# Design review: a nanobody against a Bacillota phosphatase

The nanobody covers a largely helical surface of its target, a protein tyrosine/serine phosphatase from Bacillota. That surface combines a hydrophobic patch, neighbouring lysines and arginines, and polar loops.

Target sequence: MGKIYLEGADNTRDLGGLKTTEGAVIKDKQLIRSNRLSRITQKDKILLETEYHLQKILDLRTPMEVEQEPDLEVAGAVYENIPFFMESMVGVSREQETRKQMLHMEEFPEMSDIYKMMIKEEFCRKQISQAVREIMNTKNGAVLWHCTEGKDRCGLLSATILFLLDVSEDDVMEDYLKTNKAAITRVEKLKKKLHLAGLHREKIEKIEGYFVAKEEFLNAALKTMKEEYGSINQFMIKGLNISMQQKEDFKQKVLE

Starting nanobody: QVKLEESGGGLVQAGGSLRLSCAASGSMSYFISAGWFRQAPGKEREFVADILFTGGYAYYADSVKGRFTIYRDNYKNTVYLQMNSLKPEDTAVYYCNAADSDTGDSYWGQGTQVTVSS

The predicted pose of the binder on its target:
């Protein structure tokens, strides 16, 4: 199934059609991942409402991101903001950002460390668990989850949902990397600006990591799950407090 | 359409300072970056500074490193260029430039004149 063509969001796709390791297939029009919905058009709203029967929108963005660019409403869908982290946890609070800029600090966090933090921090796990529960409990239509670009927070949640449904690591990684198709032109133009400014290749690659999905980023989260909990499955049970009954009920709902 | 409006230009003596502002008519989250280019009479437009809104990373042309600072105010939809230790060769029209978060296409302001006298 795959890409959903919206006029106002370029990284929206249906997870329907992905196969589990036992050969089951995720139903279409149930599980949707996206970038932000702040620019969707009236045509997009009607499509989500009437073709997908969108029931719930989970916004994983920080309160500051939501305030700066609020989602537009989709008729019939309940909106919930479940921020995966706060600005201060990643060093991007207003005060911290202003200080770094005024002092010409070139320091910014490695993207892999942000993925590790989302697994290690109790607050982040609590928010991920809440998002997973909302997804598992949505009935009679689709649930859509998003962050700003649909890459990191959205990608980690998508991976978690796919693992819960017993999709293989290789297929989860393949889905995660599909985000890069939406970013190609924007990233190429950014890289030209960085080269014009005289930055070395290594610095440009580090900066590029903020705008593209890389296998190493998701693997940092997966490795942390395995190290802290023994396995991805144990992370979902103990780290996210998801019972085997909840998992089986979810699989019965969304697999065919 | 989002519009960019520059302000803060003017006449200043060498060694002096100015602060340029670039305000967007909409949300700055519409962009992945915003920054400044400049154009002296008879010369091509050249890069000065840019700030990436993800992570707050700023980068500069070599000719202005250490003298200019770019930063943004998340609440005011405004990007600033603090220009210190100004030299006569900094004299130019300064243009705000922002890159669309979806396409990467450039949006340009109307420009503000900076004149540095010796």
């Amino acid at each position: 199934m795959g890409k959903i063509y919206l006029e106002g969001a370029d990284n929206t796709r249906d997870l329907g059609g992905l196969k589990t390791t036992e050969g089951a297939v995720i139903k279409d029009k149930q599980l949707i991942r996206s970038n932000r919905l702040s620019r969707i058009t009236q045509k997009d709203k009607i499509l989500l409402e009437t073709e997908y029967h969108l029931q719930k929108i989970l916004d994983l963005r920080t309160p500051m991101e939501v305030e700066q660019e609020p989602d537009l409403e989709v008729a019939g869908a309940v909106y919930e903001n479940i921020p995966f982290f706060m600005e201060s946890m990643v060093g991007v609070s207003r005060e911290q950002e202003t200080r770094k800029q005024m002092l010409h600090m070139e320091e910014f966090p490695e993207m892999s460390d942000i993925y590790k933090m989302m697994i290690k921090e109790e607050f982040c796990r609590k928010q991920i668990s809440q998002a997973v529960r909302e997804i598992m409990n949505t009935k009679n239509g689709a649930v859509l989850w998003h962050c700003t670009e649909g890459k990191d927070r959205c990608g980690l949640l998508s991976a978690t949902i796919l693992f819960l449904l017993d999709v293989s690591e290789d297929d989860v990684m393949e889905d995660y990397l599909k985000t890069n198709k939406a970013a190609i032109t924007r990233v190429e133009k950014l890289k030209k600006k960085l080269h014009l400014a005289g930055l070395h290749r290594e610095k440009i690659e580090k900066i590029e990591g903020y705008f593209v999905a890389k296998e190493e980023f998701l693997n940092a989260a997966l490795k942390t799950m395995k190290e802290e909990y023994g396995s991805i499955n144990q992370f979902m049970i103990k780290g996210l407090n998801i019972s085997m009954q909840q998992k089986e009920d979810f699989k019965q709902k969304v697999l065919e | 359409q989002v519009k960019l409006e520059e302000s803060g230009g003017g006449l200043v003596q060498a060694g002096g300072s100015l602060r340029l502002s670039c305000a967007a008519s909409g949300s700055m989250s519409y962009f992945i970056s915003a920054g400044w280019f400049r154009q002296a009479p008879g010369k091509e437009r050249e890069f000065v500074a840019d700030i990436l809104f993800t992570g707050g990373y700023a980068y500069y042309a070599d000719s202005v490193k250490g003298r200019f600072t770019i930063y943004r105010d998340n609440y005011k939809n405004t990007v600033y260029l603090q220009m210190n230790s100004l030299k006569p060769e900094d004299t130019a029209v300064y243009y705000c430039n922002a890159a669309d978060s979806d396409t990467g296409d450039s949006y340009w302001g109307q420009g503000t004149q900076v004149t540095v006298s010796s």

Numbering runs sequentially along each chain and follows no antibody scheme. All structures and binding effects here are computed, so experiments could show something different. Each mutant is made from and compared with the current lead, the best design up to that point.

## The hydrophobic patch and the arginines

The first mutant carries I32->Q in CDR1 and L52->I in CDR2. Binder I32 rests against target R186, while L52 only grazes target L190 and I207. Predicted affinity increases, and both replacements pass into the current lead. Q32 stays against R186, and I52 now packs with target L190, I207 and F211. Isoleucine branches closer to the backbone than leucine and may fill this patch better, while glutamine may suit a charged neighbour. Neither can be credited alone.

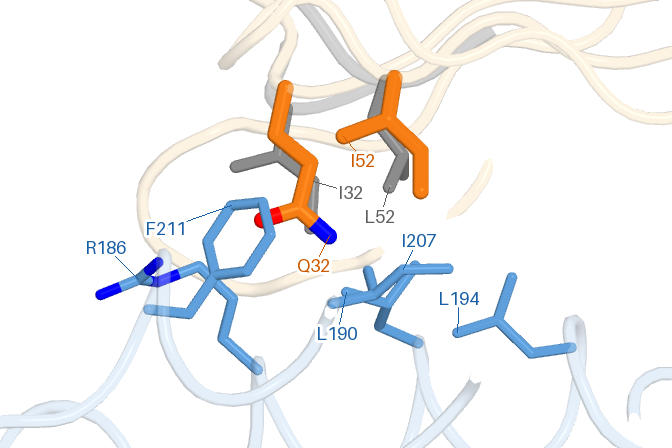
L52->I and I32->Q near target R186, L190, I207 and F211, with old side chains in gray, new ones in orange and target residues in blue. These views use one predicted model apiece and draw its polar contacts as dashes; the text follows the consensus of the predictions, so the two can differ.

Y30->D and Y57->F change two binder tyrosines. Y30 lies against target R39 and makes a backbone hydrogen bond to it, and Y57 touches target E106, F108, L199, K203 and I207. The modelled interaction is about as strong as before, so the lead stays. D30 forms a salt bridge with R39, and F57 sits against target F108, I207 and Y210. With hydrogen bonds also shifting elsewhere, gains and losses may roughly cancel.

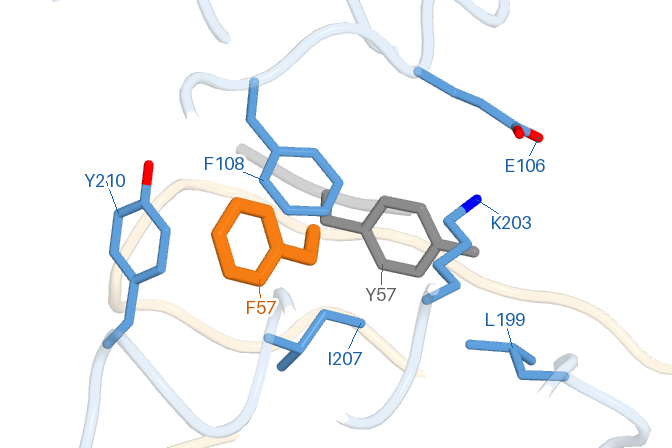
Y57->F among target E106, F108, L199, K203, I207 and Y210.

The next mutant combines I52->T with D102->N in CDR3. Binder I52 touches target L190, I207 and F211. Binder D102 forms salt bridges with target R36 and R39, but also lies near the negative charge of target D10. Predicted affinity hardly moves, and neither replacement is kept. T52 retains only F211, and N102 loses the salt bridges. Relief from D10 and new contacts from binder S29 to target R36 and E69 may offset those losses.

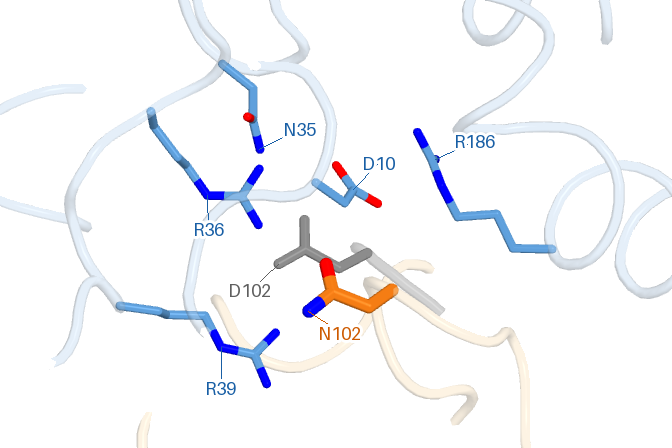
D102->N beside target D10, R36, R39 and R186.

## CDR2 and the surface around target K193

Y59->W and N97->Y enlarge two binder side chains. Y59 covers target L194, A197 and L199, and N97 just reaches target K193. The modelled interaction gets much weaker, and the mutant is dropped. It has no dependable placement on the target, so its contacts cannot be read. Crowding by either larger ring is a plausible cause.

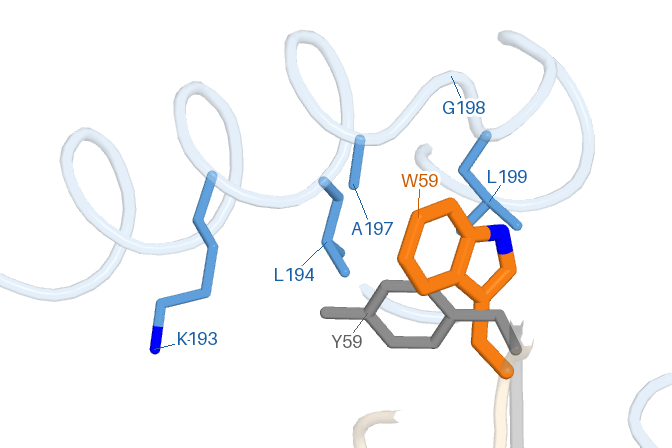
Y59->W near target K193, L194, A197 and L199.

G55->N adds a side chain where the binder's glycine only brushes target K100 and F108. Predicted affinity increases, making this the current lead. N55 packs against target F108 and Y210, and elsewhere binder Y30 picks up target E69. This replacement is tested alone, so the gain belongs to it. The likely reason is that asparagine fills unused space beside the aromatic rings while remaining comfortable in water.

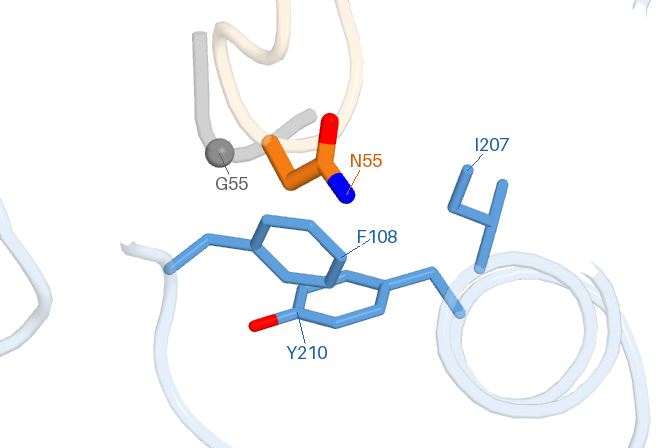
G55->N with target F108, I207 and Y210.

In the same loop, G56->Y comes with Y57->K. Binder G56 makes a backbone hydrogen bond to target Q101, and Y57 spreads across target E106, F108, L199, K203 and I207. A large decrease in predicted affinity follows, and the lead is unchanged. No clear binding arrangement emerges. The loop may need glycine's small size or backbone freedom, and lysine is probably a poor substitute for a broad ring against hydrophobic residues.

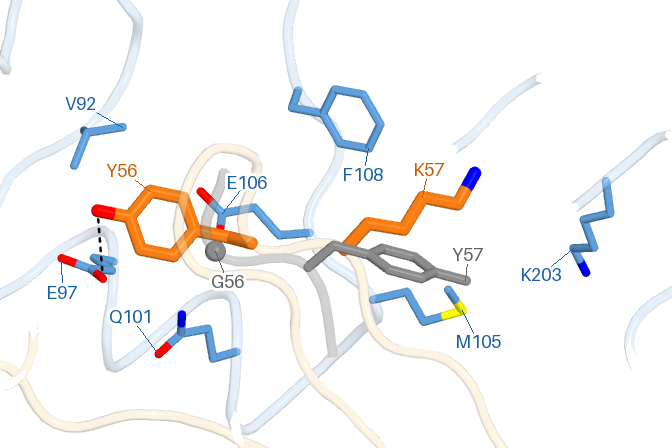
G56->Y and Y57->K near target Q101, E106, F108 and K203.

D50->E lengthens the binder aspartate that lies against target K193 and forms a salt bridge with it. The modelled interaction becomes far weaker, so D50 stays. The mutant cannot be placed reliably. Because the charge is preserved, the result suggests a tight geometry with no room for an extra methylene group.

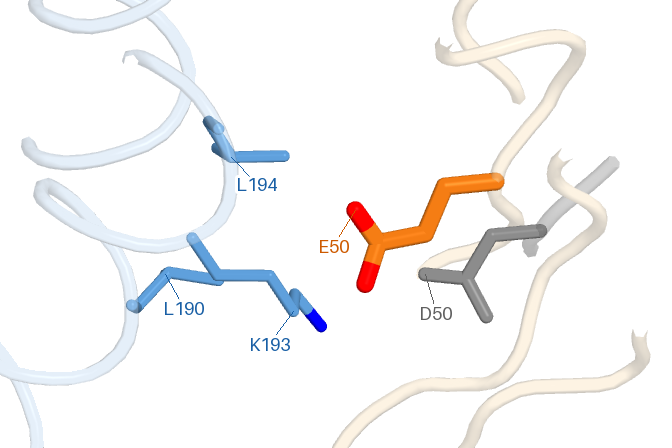
D50->E beside target L190, K193 and L194.

G56->A and N97->L alter two hydrogen-bonding positions: in the current lead, the G56 backbone bonds to target Q101, and N97 bonds to target K193. Predicted affinity decreases sharply, and both replacements are discarded. The nanobody takes up a different position, with L97 against target Q245 and A56 making no lasting contact. Losing the polar partner for K193, or the loop's glycine, may undermine the original arrangement. The earlier tyrosines at these positions fit either reading.

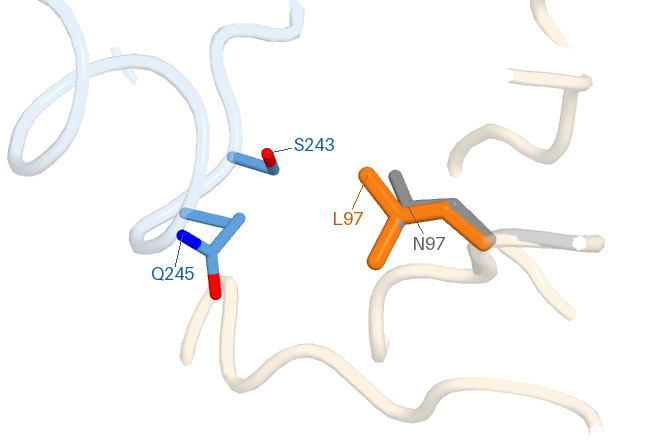
N97->L with target S243 and Q245, shown with the binders overlaid.

Another mutant pairs Y30->F with D105->L. Binder Y30 touches target E69 and makes a backbone hydrogen bond to target R39, while D105 forms a salt bridge with target K189. Here the modelled interaction is much weaker, and the lead stands. The complex has no well-defined structure. Leucine cannot pair with K189, which makes it the more obvious suspect, but the loss of the tyrosine hydroxyl is not tested separately.

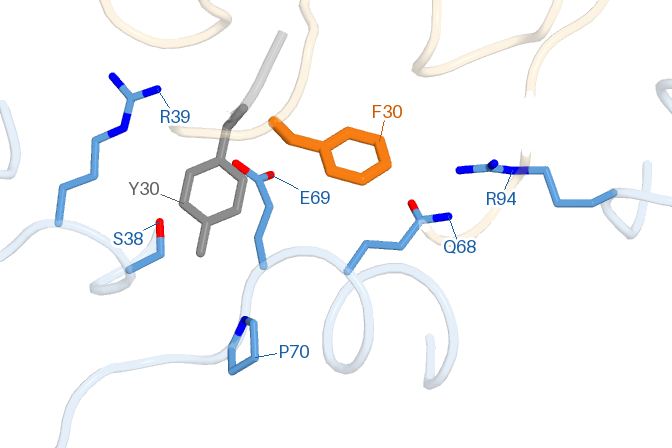
Y30->F laid onto the lead's pose, near target R39, Q68 and E69.

T54->A and N55->D change adjacent CDR2 residues. T54 rests on target Y210 and F211, and N55 on target F108 and Y210. Predicted affinity falls steeply, so the lead keeps both residues. The mutant finds no convincing position on the target. Alanine offers less surface to the rings, and aspartate may bring a charge that is costly to shield from water. Either could explain the result.

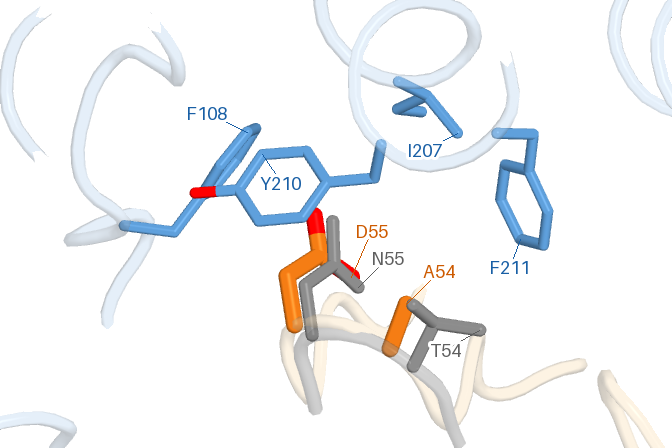
T54->A and N55->D beside target F108, I207, Y210 and F211.

M28->L in CDR1 is combined with Y59->K. Binder M28 has no consistent target contact, whereas Y59 lies over target L194, A197 and L199. The modelled interaction weakens greatly, and the mutant is set aside with its placement uncertain. Lysine would put a charge on a hydrophobic surface, close to target K193. Together with the tryptophan mutant, this suggests that tyrosine has a suitable size and chemistry, although an effect of L28 on loop shape remains possible.

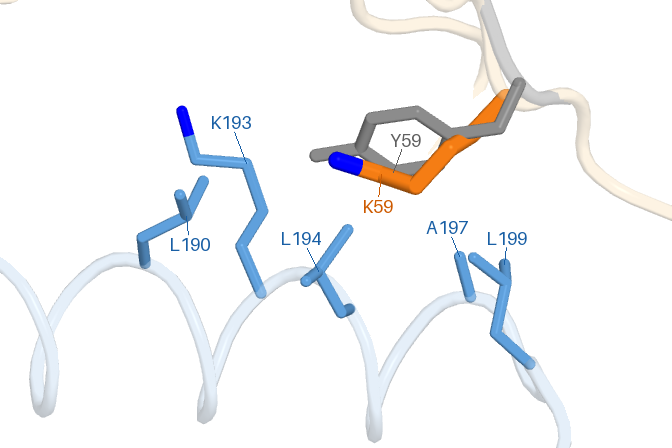
Y59->K laid onto the lead's pose, near target K193, L194, A197 and L199.

D50->Q puts a neutral amide in place of the binder's salt-bridge partner for target K193. Predicted affinity decreases by a wide margin, and D50 is retained. No trustworthy complex forms in the model. Glutamine lacks the charge and is also as long as glutamate, so length alone could account for both results.

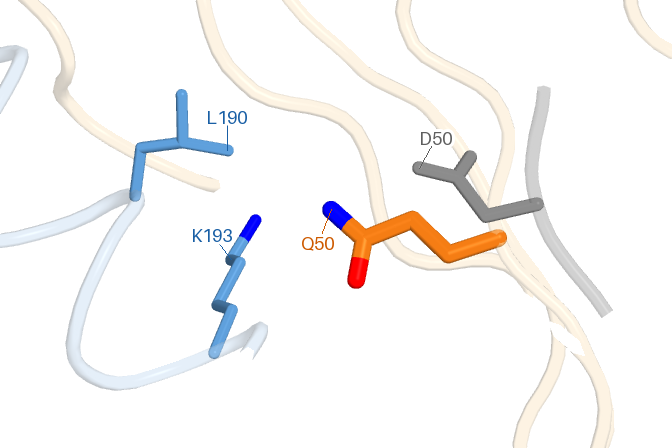
D50->Q next to target L190 and K193.

## Across the three CDRs

Y30->D is now paired with T54->I. In the current lead, Y30 contacts target R39 and E69, and T54 touches target Y210 and F211. The modelled interaction is essentially unchanged, and the lead remains. D30 again forms a salt bridge with R39, and I54 meets the same rings as threonine. Binder S29 gains contacts with R39 and E69, but binder R72 loses its salt bridge to target E97, so the changes may balance.

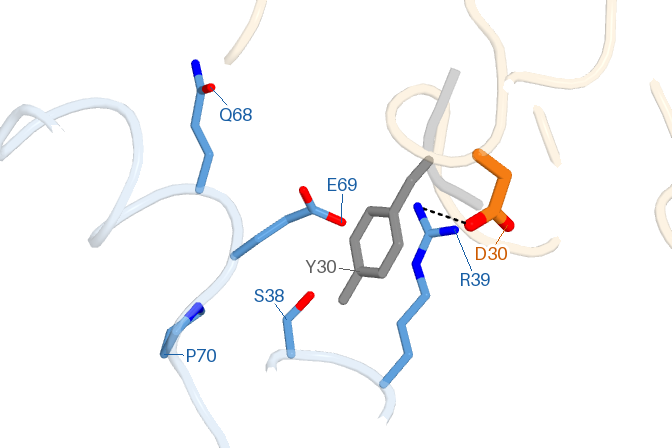
Y30->D near target R39, Q68 and E69.

D50->T and D105->S exchange two binder aspartates for small hydroxyl side chains. D50 pairs with target K193, and D105 with target K189. Predicted affinity is far lower, and neither replacement goes forward. The binding position is unresolved. Losing the salt bridges is the likely cause, though their shares cannot be separated, and branched threonine may also fit poorly at position 50.

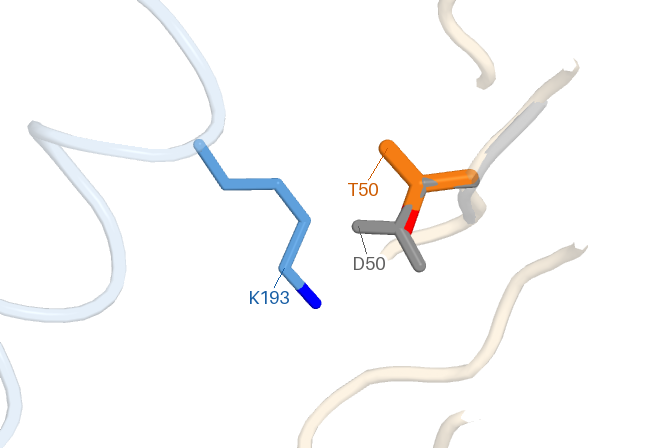
D50->T laid onto the lead's pose, beside target K193.

T54->I is next combined with A99->I in CDR3. Binder T54 lies against target Y210 and F211, and A99 scarcely reaches target K193. The modelled interaction gets stronger, and both replacements join the lead. I54 keeps the same aromatic partners, while I99 packs against target K189, L190 and K193. Binder Q32 gains a hydrogen bond to the backbone of target R186, although binder D100 loses its salt bridge to target R39. I99 probably helps by covering the leucine and the hydrocarbon stems of the lysines. T54->I brings no gain alongside Y30->D, which fits that view, but A99->I is never tested alone.

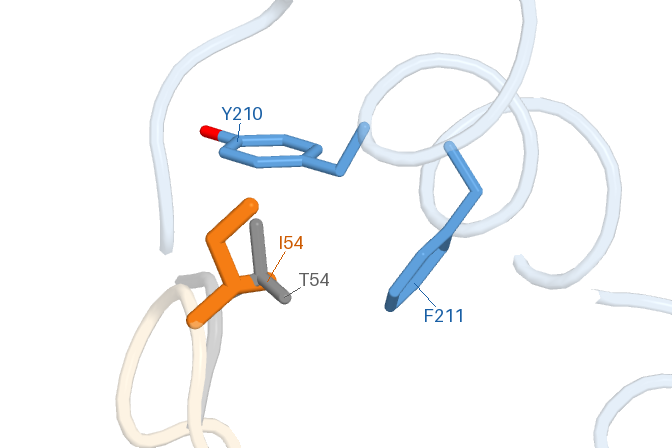
T54->I with target Y210 and F211.

## The whole interface

The best design overall carries I32->Q, L52->I, T54->I, G55->N and A99->I. Its predicted affinity is much higher than that of the starting nanobody, and its modelled interface is well defined.

Final nanobody: QVKLEESGGGLVQAGGSLRLSCAASGSMSYFQSAGWFRQAPGKEREFVADIIFINGYAYYADSVKGRFTIYRDNYKNTVYLQMNSLKPEDTAVYYCNAIDSDTGDSYWGQGTQVTVSS

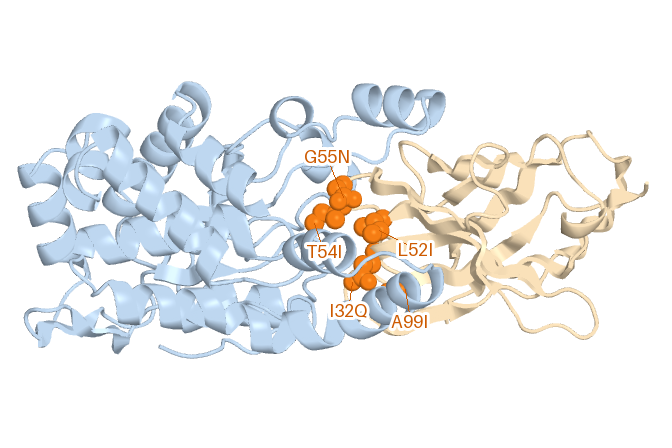
The whole final complex, with the target in pale blue, the binder in pale orange and side chains that differ from the start as orange spheres.

The predictions favor a binder that surrounds target K189 and K193 with both polar partners and hydrophobic packing. Aspartate at binder position 50 is the clearest preference, since even glutamate fails to replace it. Binder D105 and N97 also look worth keeping, on the evidence of paired replacements, with isoleucine at 99 lying along the lysines.

On the hydrophobic patch, the predictions favor isoleucine at binder position 52, isoleucine or threonine at 54, neutral asparagine at 55, glycine at 56, an aromatic ring at 57 and tyrosine at 59. The edge near target R36 and R39 appears more tolerant, as mutants with D30 or N102 in the binder hold their predicted affinity. The changes to avoid are replacing the aspartates that meet the lysines, adding charge at binder positions 55, 57 or 59, and adding bulk at 56, 59 or 97.